A tyrosine in a loop just past the end of a helix marks this site on a winged helix-turn-helix transcriptional regulator from Bacteroides. The binder is a nanobody. All structures and outcomes here are computed predictions, untested by experiment.

Target: MFTVIFKRGISIKNDTVNDTVNSKEQEVLNIIKQYPGLNSSKIAGLIGKSVPTAKRYLNSLVKLGLIEFRGAQKTGGYYLV

Starting binder: QVQLQESGGGLVQPGGSLRLSCSASGSGRIIARMGWYRQALGKQRELVANIYRLGTTNYIDSVKGRFTISRDNAKNMVYLQMNSLKPEDTAVYFCNALAFEYSGDSPMYDYWGQGTQVTVSS

This is the structural model for those sequences.
């Protein structure tokens, strides 16, 4: 049974994420799963994109309820919900 | 700290091939990007190619189609396959890694290897 956690129903294995999470956003999700608490600058560095581009992916994932930002703006970072 | 060790340089005739390897070691750091720079005699060091942890690559135009960068994240290795070598590729090639500590606002740092000589001469 494939559990429909809308946040997790976007498994990279057998779902194109129904265009809800594109491949770059899935890369960002995977980073946050492996390294909770990274800020947008470090996430941008890991995916090889500009900080504004990484922030667009992060904001999309926040809007979908898949991740959240925790902590102060300068010292905080992103976590899976 | 990240320590980088290169191998694979040497002397080769024009049209030949070489494969450079670089291993990264060290604890407590996440390596975001690895790459190769080169410095020809009397010139400034220039980027050749780099590869980000998740696979995005960049190449300077003069090596596109001839050089291929690849990465083994499990082994913290980066490779540069250099085909169709030309005399203008002669340089010392340096491995580079951009890395950071896991903690929140710590900066990213570049680390460098010792360099390995590539000479393309008839």

Numbering is sequential along each chain, not by an antibody scheme. The target's Tyr35 lies near Leu38, in the same loop, and the helical Ile31, Lys42 and Leu46. The binder meets this surface with all three of its complementarity-determining loops (CDRs). Each variant is made from, and compared with, the running best, initially the starting binder.

## Variant 1

If we introduce Phe100Asn and Gly104Arg, the prediction is much looser binding. In CDR3, Phe100 rests on the target's Leu38, Lys42 and Leu46, while the Gly104 backbone hydrogen-bonds to Lys42. The variant cannot be placed reliably. Asparagine may be too polar for this patch, or arginine unwelcome beside a lysine; the swaps are not separated.

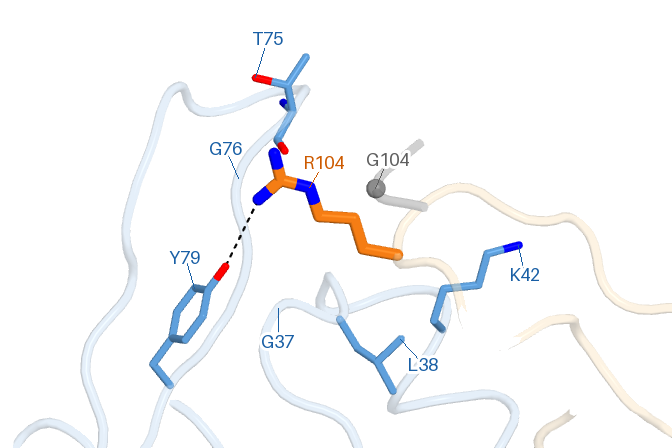
Gly104Arg near the target's Leu38, Lys42 and Thr75, with the old side chain gray, the new one orange and target residues blue. The close-ups each come from a single predicted structure, whose polar contacts are dashed; a bond that most other predictions lack is treated as absent in the text.

## Variant 2

The Thr56Trp variant is predicted to lose affinity for the target. Thr56, in CDR2, only grazes the target's Lys24 and Ile47, and with tryptophan the binding geometry becomes uncertain. This edge position may lack room for a large ring.

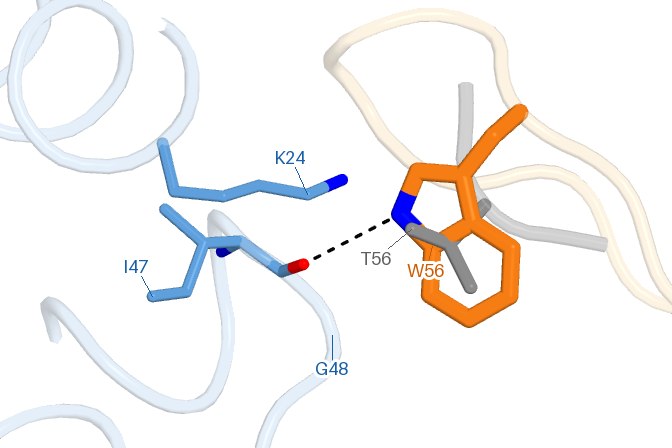
Thr56Trp beside the target's Lys24, Ile47 and Gly48.

## Variant 3

The binder is altered by Ile30Trp, and its modelled grip loosens. Ile30, in CDR1, leans against the target's Tyr35. Tryptophan could in principle stack on that ring, but no dependable arrangement emerges, suggesting that it is too bulky here.

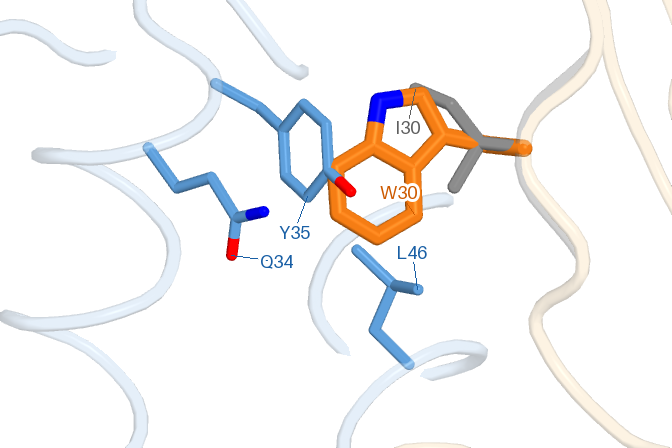
Ile30Trp, laid onto the earlier design's pose, near the target's Gln34, Tyr35 and Leu46.

## Variant 4

Swapping in Phe100Trp is expected to leave a much weaker binder. Phenylalanine fits among the target's Leu38, Lys42 and Leu46, whereas the tryptophan variant finds no convincing placement. Aromatic character alone is apparently insufficient, and ring size probably matters.

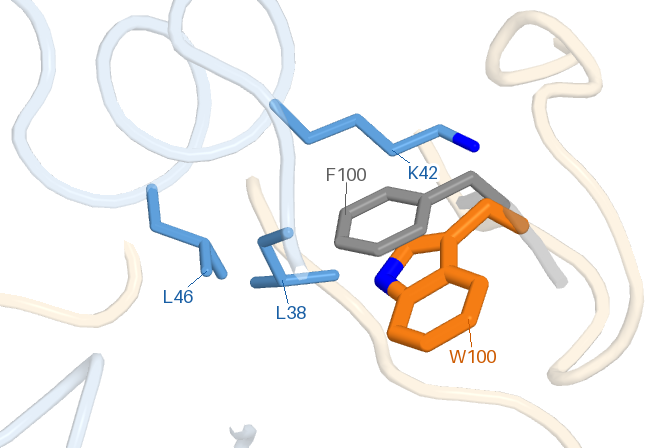
Phe100Trp, laid onto the earlier design's pose, among the target's Leu38, Lys42 and Leu46.

## Variant 5

Tyr52Asn registers as a predicted regression from the running best. Tyr52, in CDR2, lies over the target's Gly45 and Gly48; with asparagine, the docking is unresolved. Glycines leave backbone exposed, which a flat ring probably covers better than a short amide.

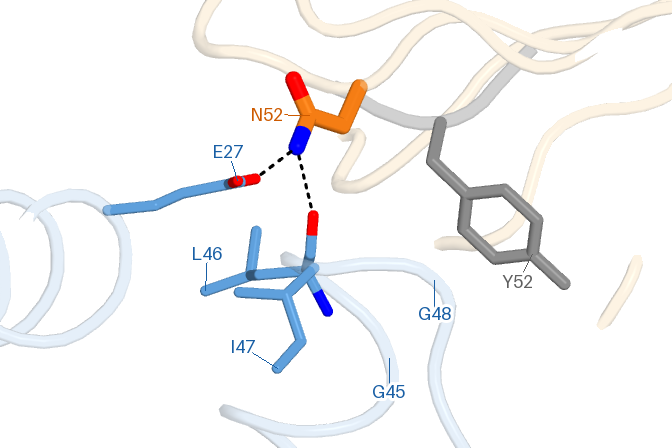
Tyr52Asn beside the target's Gly45, Leu46, Ile47 and Gly48.

## Variant 6

In the Arg53Phe variant, the computed interaction with the target is strengthened. Arg53, in CDR2, hydrogen-bonds to the target's Tyr35 and touches Leu46. Phenylalanine gives up the bond but contacts Ile31, Tyr35 and Leu46, while the binder's Tyr52 leaves Gly45. This largely nonpolar surface seems to suit a ring better than a charge. The variant becomes the running best.

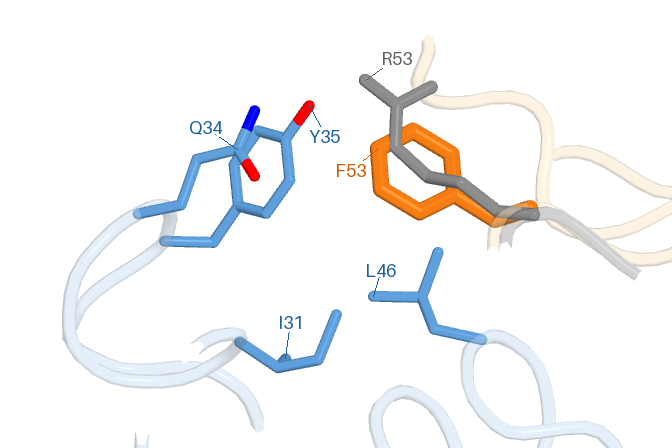
Arg53Phe among the target's Ile31, Gln34, Tyr35 and Leu46.

## Variant 7

If we introduce Phe53Met, we see looser predicted binding. Methionine keeps the target's Tyr35 and Leu46 but misses Ile31. A slim, flexible chain presumably fills this space less fully than a ring, so Phe53 stays.

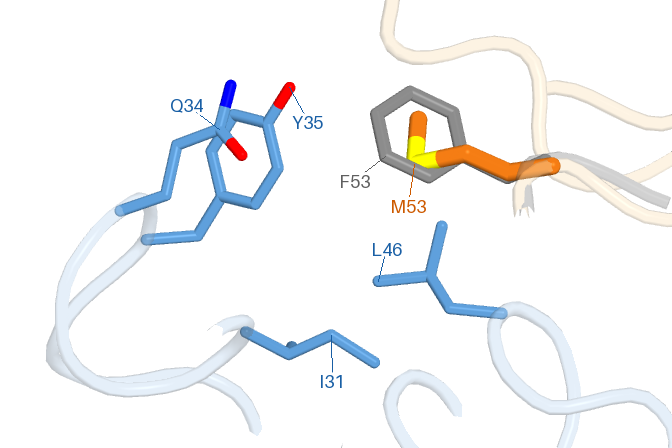
Phe53Met near the target's Ile31, Tyr35 and Leu46.

## Variant 8

The Tyr52Asn variant, now made alongside Phe53, is predicted to lose affinity. Asparagine trades the ring's contact with the target's Gly48 for a hydrogen bond to the Ile47 backbone. The binder shifts, and its Ala32 loses the target's Gly45. The new bond apparently does not repay the lost surface.

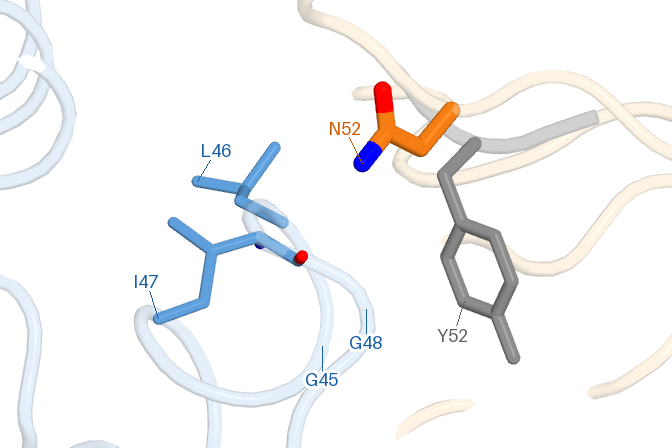
Tyr52Asn near the target's Gly45, Ile47 and Gly48.

## Variant 9

The binder is altered by Tyr52Asn and Leu54Ala together, and its computed grip slackens. Asn52 again bonds to the target's Ile47 backbone instead of covering Gly48. In CDR2, Leu54 touches the target's Glu27, Ile31 and Ile47; alanine keeps Glu27 and forms a backbone-to-backbone hydrogen bond with Leu46. Since Tyr52Asn is unfavorable alone, the result says little about Leu54Ala.

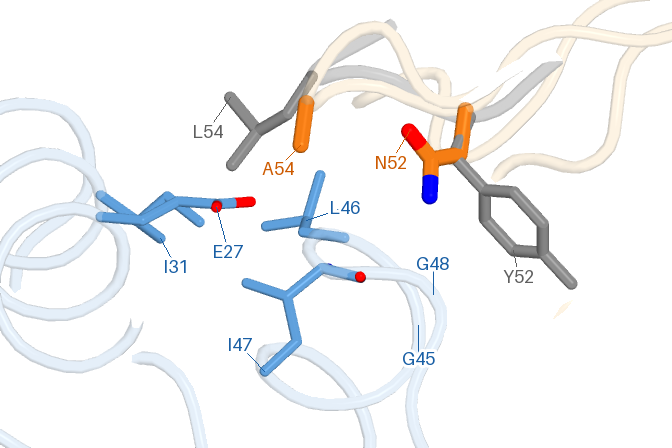
Leu54Ala and Tyr52Asn near the target's Glu27, Ile31, Leu46, Ile47 and Gly48.

## Variant 10

Swapping in Ser103Arg leaves a binder of about equal predicted strength. The Ser103 backbone, in CDR3, hydrogen-bonds to the target's Lys42, while arginine makes no lasting contact. That bond appears dispensable, and the running best is unchanged.

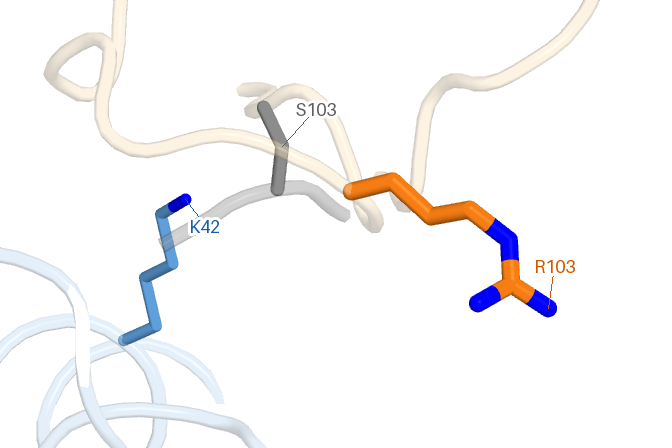
Ser103Arg beside the target's Lys42.

## Variant 11

Arg29Phe with Asp105Gln registers as a predicted improvement on the running best. Position 29, in CDR1, has no persistent target contact with either side chain. Position 105, in CDR3, touches the target's Thr75 before and after, and the binder's Glu101 loses a backbone hydrogen bond to Lys42. These contacts do not explain the gain, and neither swap can be credited alone. Both are carried forward.

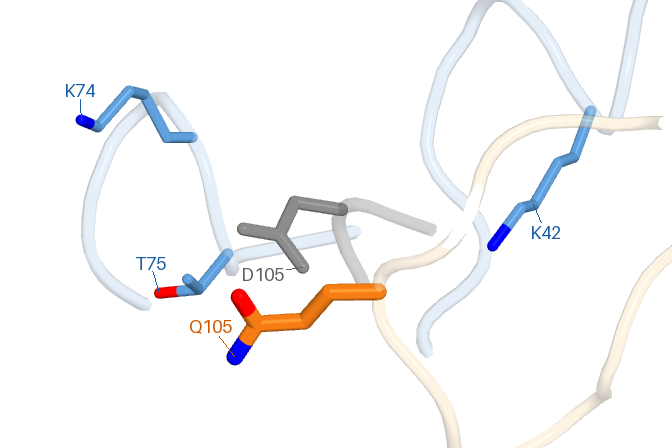
Asp105Gln near the target's Lys42, Lys74 and Thr75.

## Variant 12

In the variant with Phe53Ile and Phe100Leu, the modelled interaction is greatly weakened. Ile53 keeps the target's Tyr35 but loses Leu46, and Leu100 keeps Lys42 and Leu46 but loses Leu38. The binder's Ala32, Leu54 and Ser106 also shed contacts, although Glu101 regains its bond to Lys42. Smaller aliphatic chains may not span what the rings do, but each swap's share is unknown.

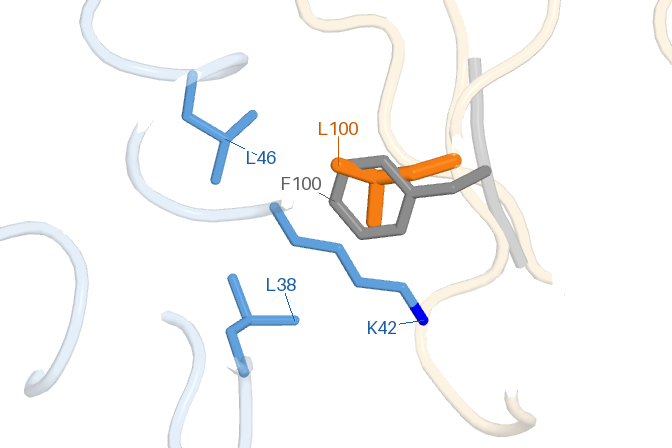
Phe100Leu among the target's Leu38, Lys42 and Leu46.

## Variant 13

If we introduce Gln105Tyr, predicted binding holds about steady. Tyrosine touches the target's Thr75 just as glutamine does, suggesting a tolerant position where a ring adds little. Gln105 is retained.

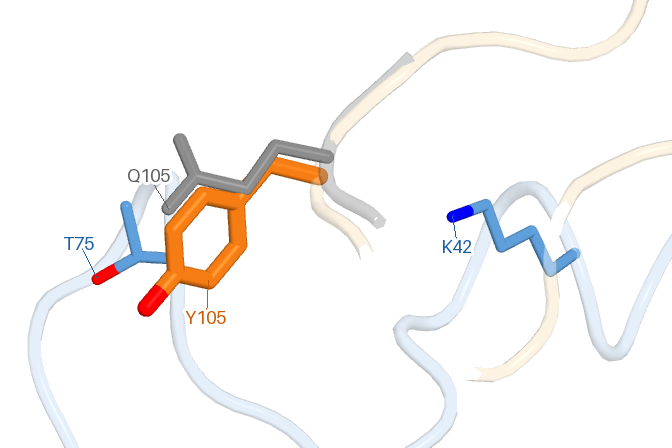
Gln105Tyr near the target's Lys42 and Thr75.

## Variant 14

The Leu54Ala variant is predicted to gain a great deal of affinity. Alanine gives up the target's Ile31 but keeps Glu27 and Ile47, and the backbones of both Ala54 and Phe53 now hydrogen-bond to the Leu46 backbone. The binder's Ile30 reaches Leu46 and its Tyr52 reaches Ile47, while Ala32, Gly104 and Gln105 lose contacts with Gly45, Lys42 and Thr75, respectively.

The smaller side chain probably lets CDR2 settle closer to the end of the target's helix. This variant becomes the running best, and its contrast with variant 9 suggests that the benefit cannot offset losing Tyr52.

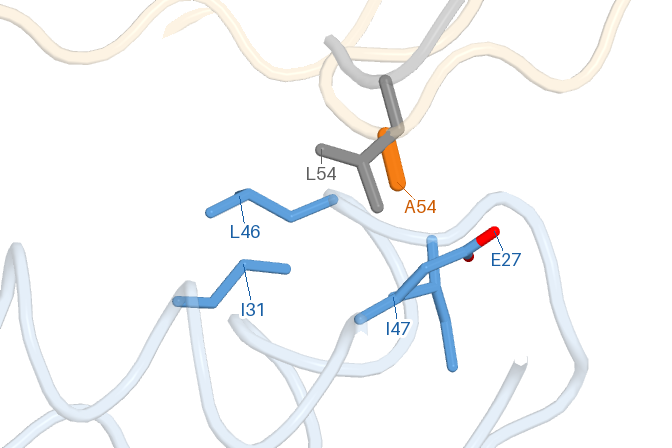
Leu54Ala beside the target's Glu27, Ile31, Leu46 and Ile47.

## Variant 15

The binder is altered by Tyr102His and Met108Gln, both in CDR3, and its predicted grip loosens sharply. His102 preserves the contact with the target's Tyr35 and the hydrogen bond to the Pro36 backbone, but loses Leu38. Gln108 drops methionine's contact with Lys42.

The binder's Phe100 also leaves Leu38, and Tyr52 and Ala54 lose Ile47 and Glu27. Backbone bonds from Glu101 and Gly104 to Lys42 do not compensate. Lost nonpolar contact is a plausible cause, though neither swap is tested alone.

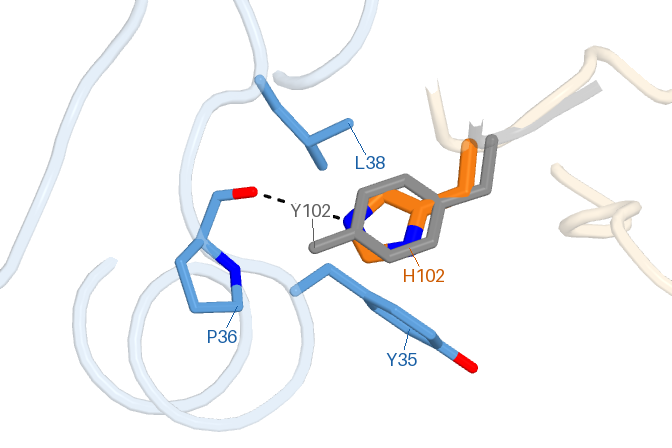
Tyr102His beside the target's Tyr35, Pro36 and Leu38.

## Variant 16

Swapping in Ile30Val and Phe100Ile is expected to leave a far weaker binder. Val30 keeps the target's Tyr35 and Leu46, but Ile100 falls short of Leu38. The binder's Tyr102 loses its bond to Pro36, and Tyr52 and Ala54 lose Ile47 and Glu27, while Glu101 and Gln105 regain Lys42 and Thr75. The missing Leu38 contact echoes variant 12 and points toward position 100, without clearing Val30.

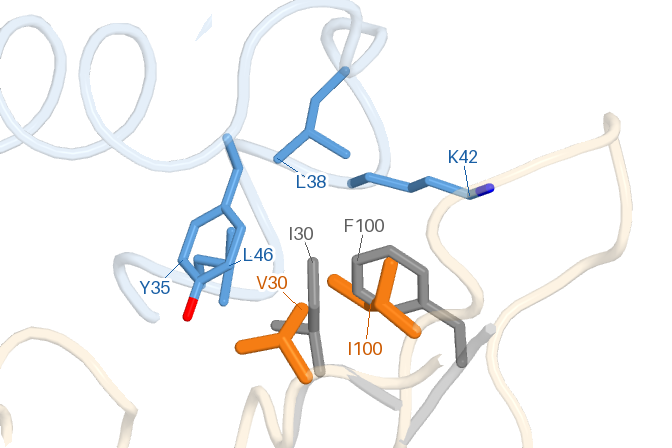
Phe100Ile and Ile30Val near the target's Tyr35, Leu38, Lys42 and Leu46.

## Variant 17

Tyr52Met registers as a computed step back from the running best. Methionine touches the target's Ile47 and Gly48 as tyrosine does, but the binder's Thr56 loses its hydrogen bond to the Ile47 backbone. As with asparagine, the inference is that a flat ring seats CDR2 better.

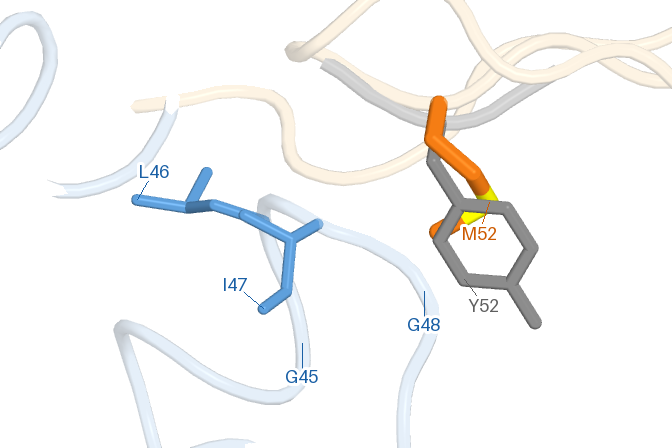
Tyr52Met near the target's Gly45, Ile47 and Gly48.

## The resulting design

Variant 14 is the best overall, carrying Arg29Phe, Arg53Phe, Leu54Ala and Asp105Gln. It is predicted to bind far better than the starting binder, through a confidently modelled interface. In the final model, its Gln105 touches the target's Leu38 and hydrogen-bonds to the Gly37 and Asn39 backbones.

Final binder: QVQLQESGGGLVQPGGSLRLSCSASGSGFIIARMGWYRQALGKQRELVANIYFAGTTNYIDSVKGRFTISRDNAKNMVYLQMNSLKPEDTAVYFCNALAFEYSGQSPMYDYWGQGTQVTVSS

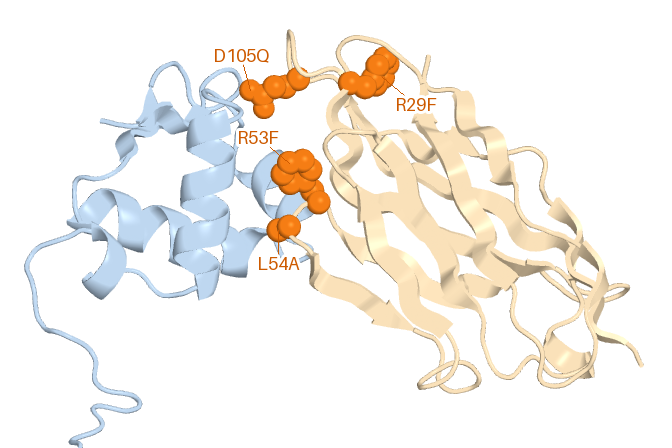
The whole final complex, with the target pale blue, the binder pale orange and side chains that differ from the start as orange spheres.

## What the target wants

The predictions favor close nonpolar cover of the target's Tyr35, Leu38 and Leu46. On the binder, that means phenylalanine at 53, against Ile31, Tyr35 and Leu46, and at 100, across Leu38, Lys42 and Leu46. Ile30, Ala32, Tyr102 and Met108 complete this surface, though the last three are not tested individually.

In CDR2, the predictions favor tyrosine at 52, over the target's Ile47 and Gly48, and a small alanine at 54, which appears to permit backbone bonding to Leu46. Thr56 bonds to the Ile47 backbone. Positions 103 and 105 seem more tolerant.

The modelled results argue against tryptophan at 30, 56 or 100, and against replacing the rings at 52, 53 or 100 with polar or aliphatic chains. Extra backbone bonds to the target's Lys42 do not rescue predicted binding when cover of Leu38 is lost.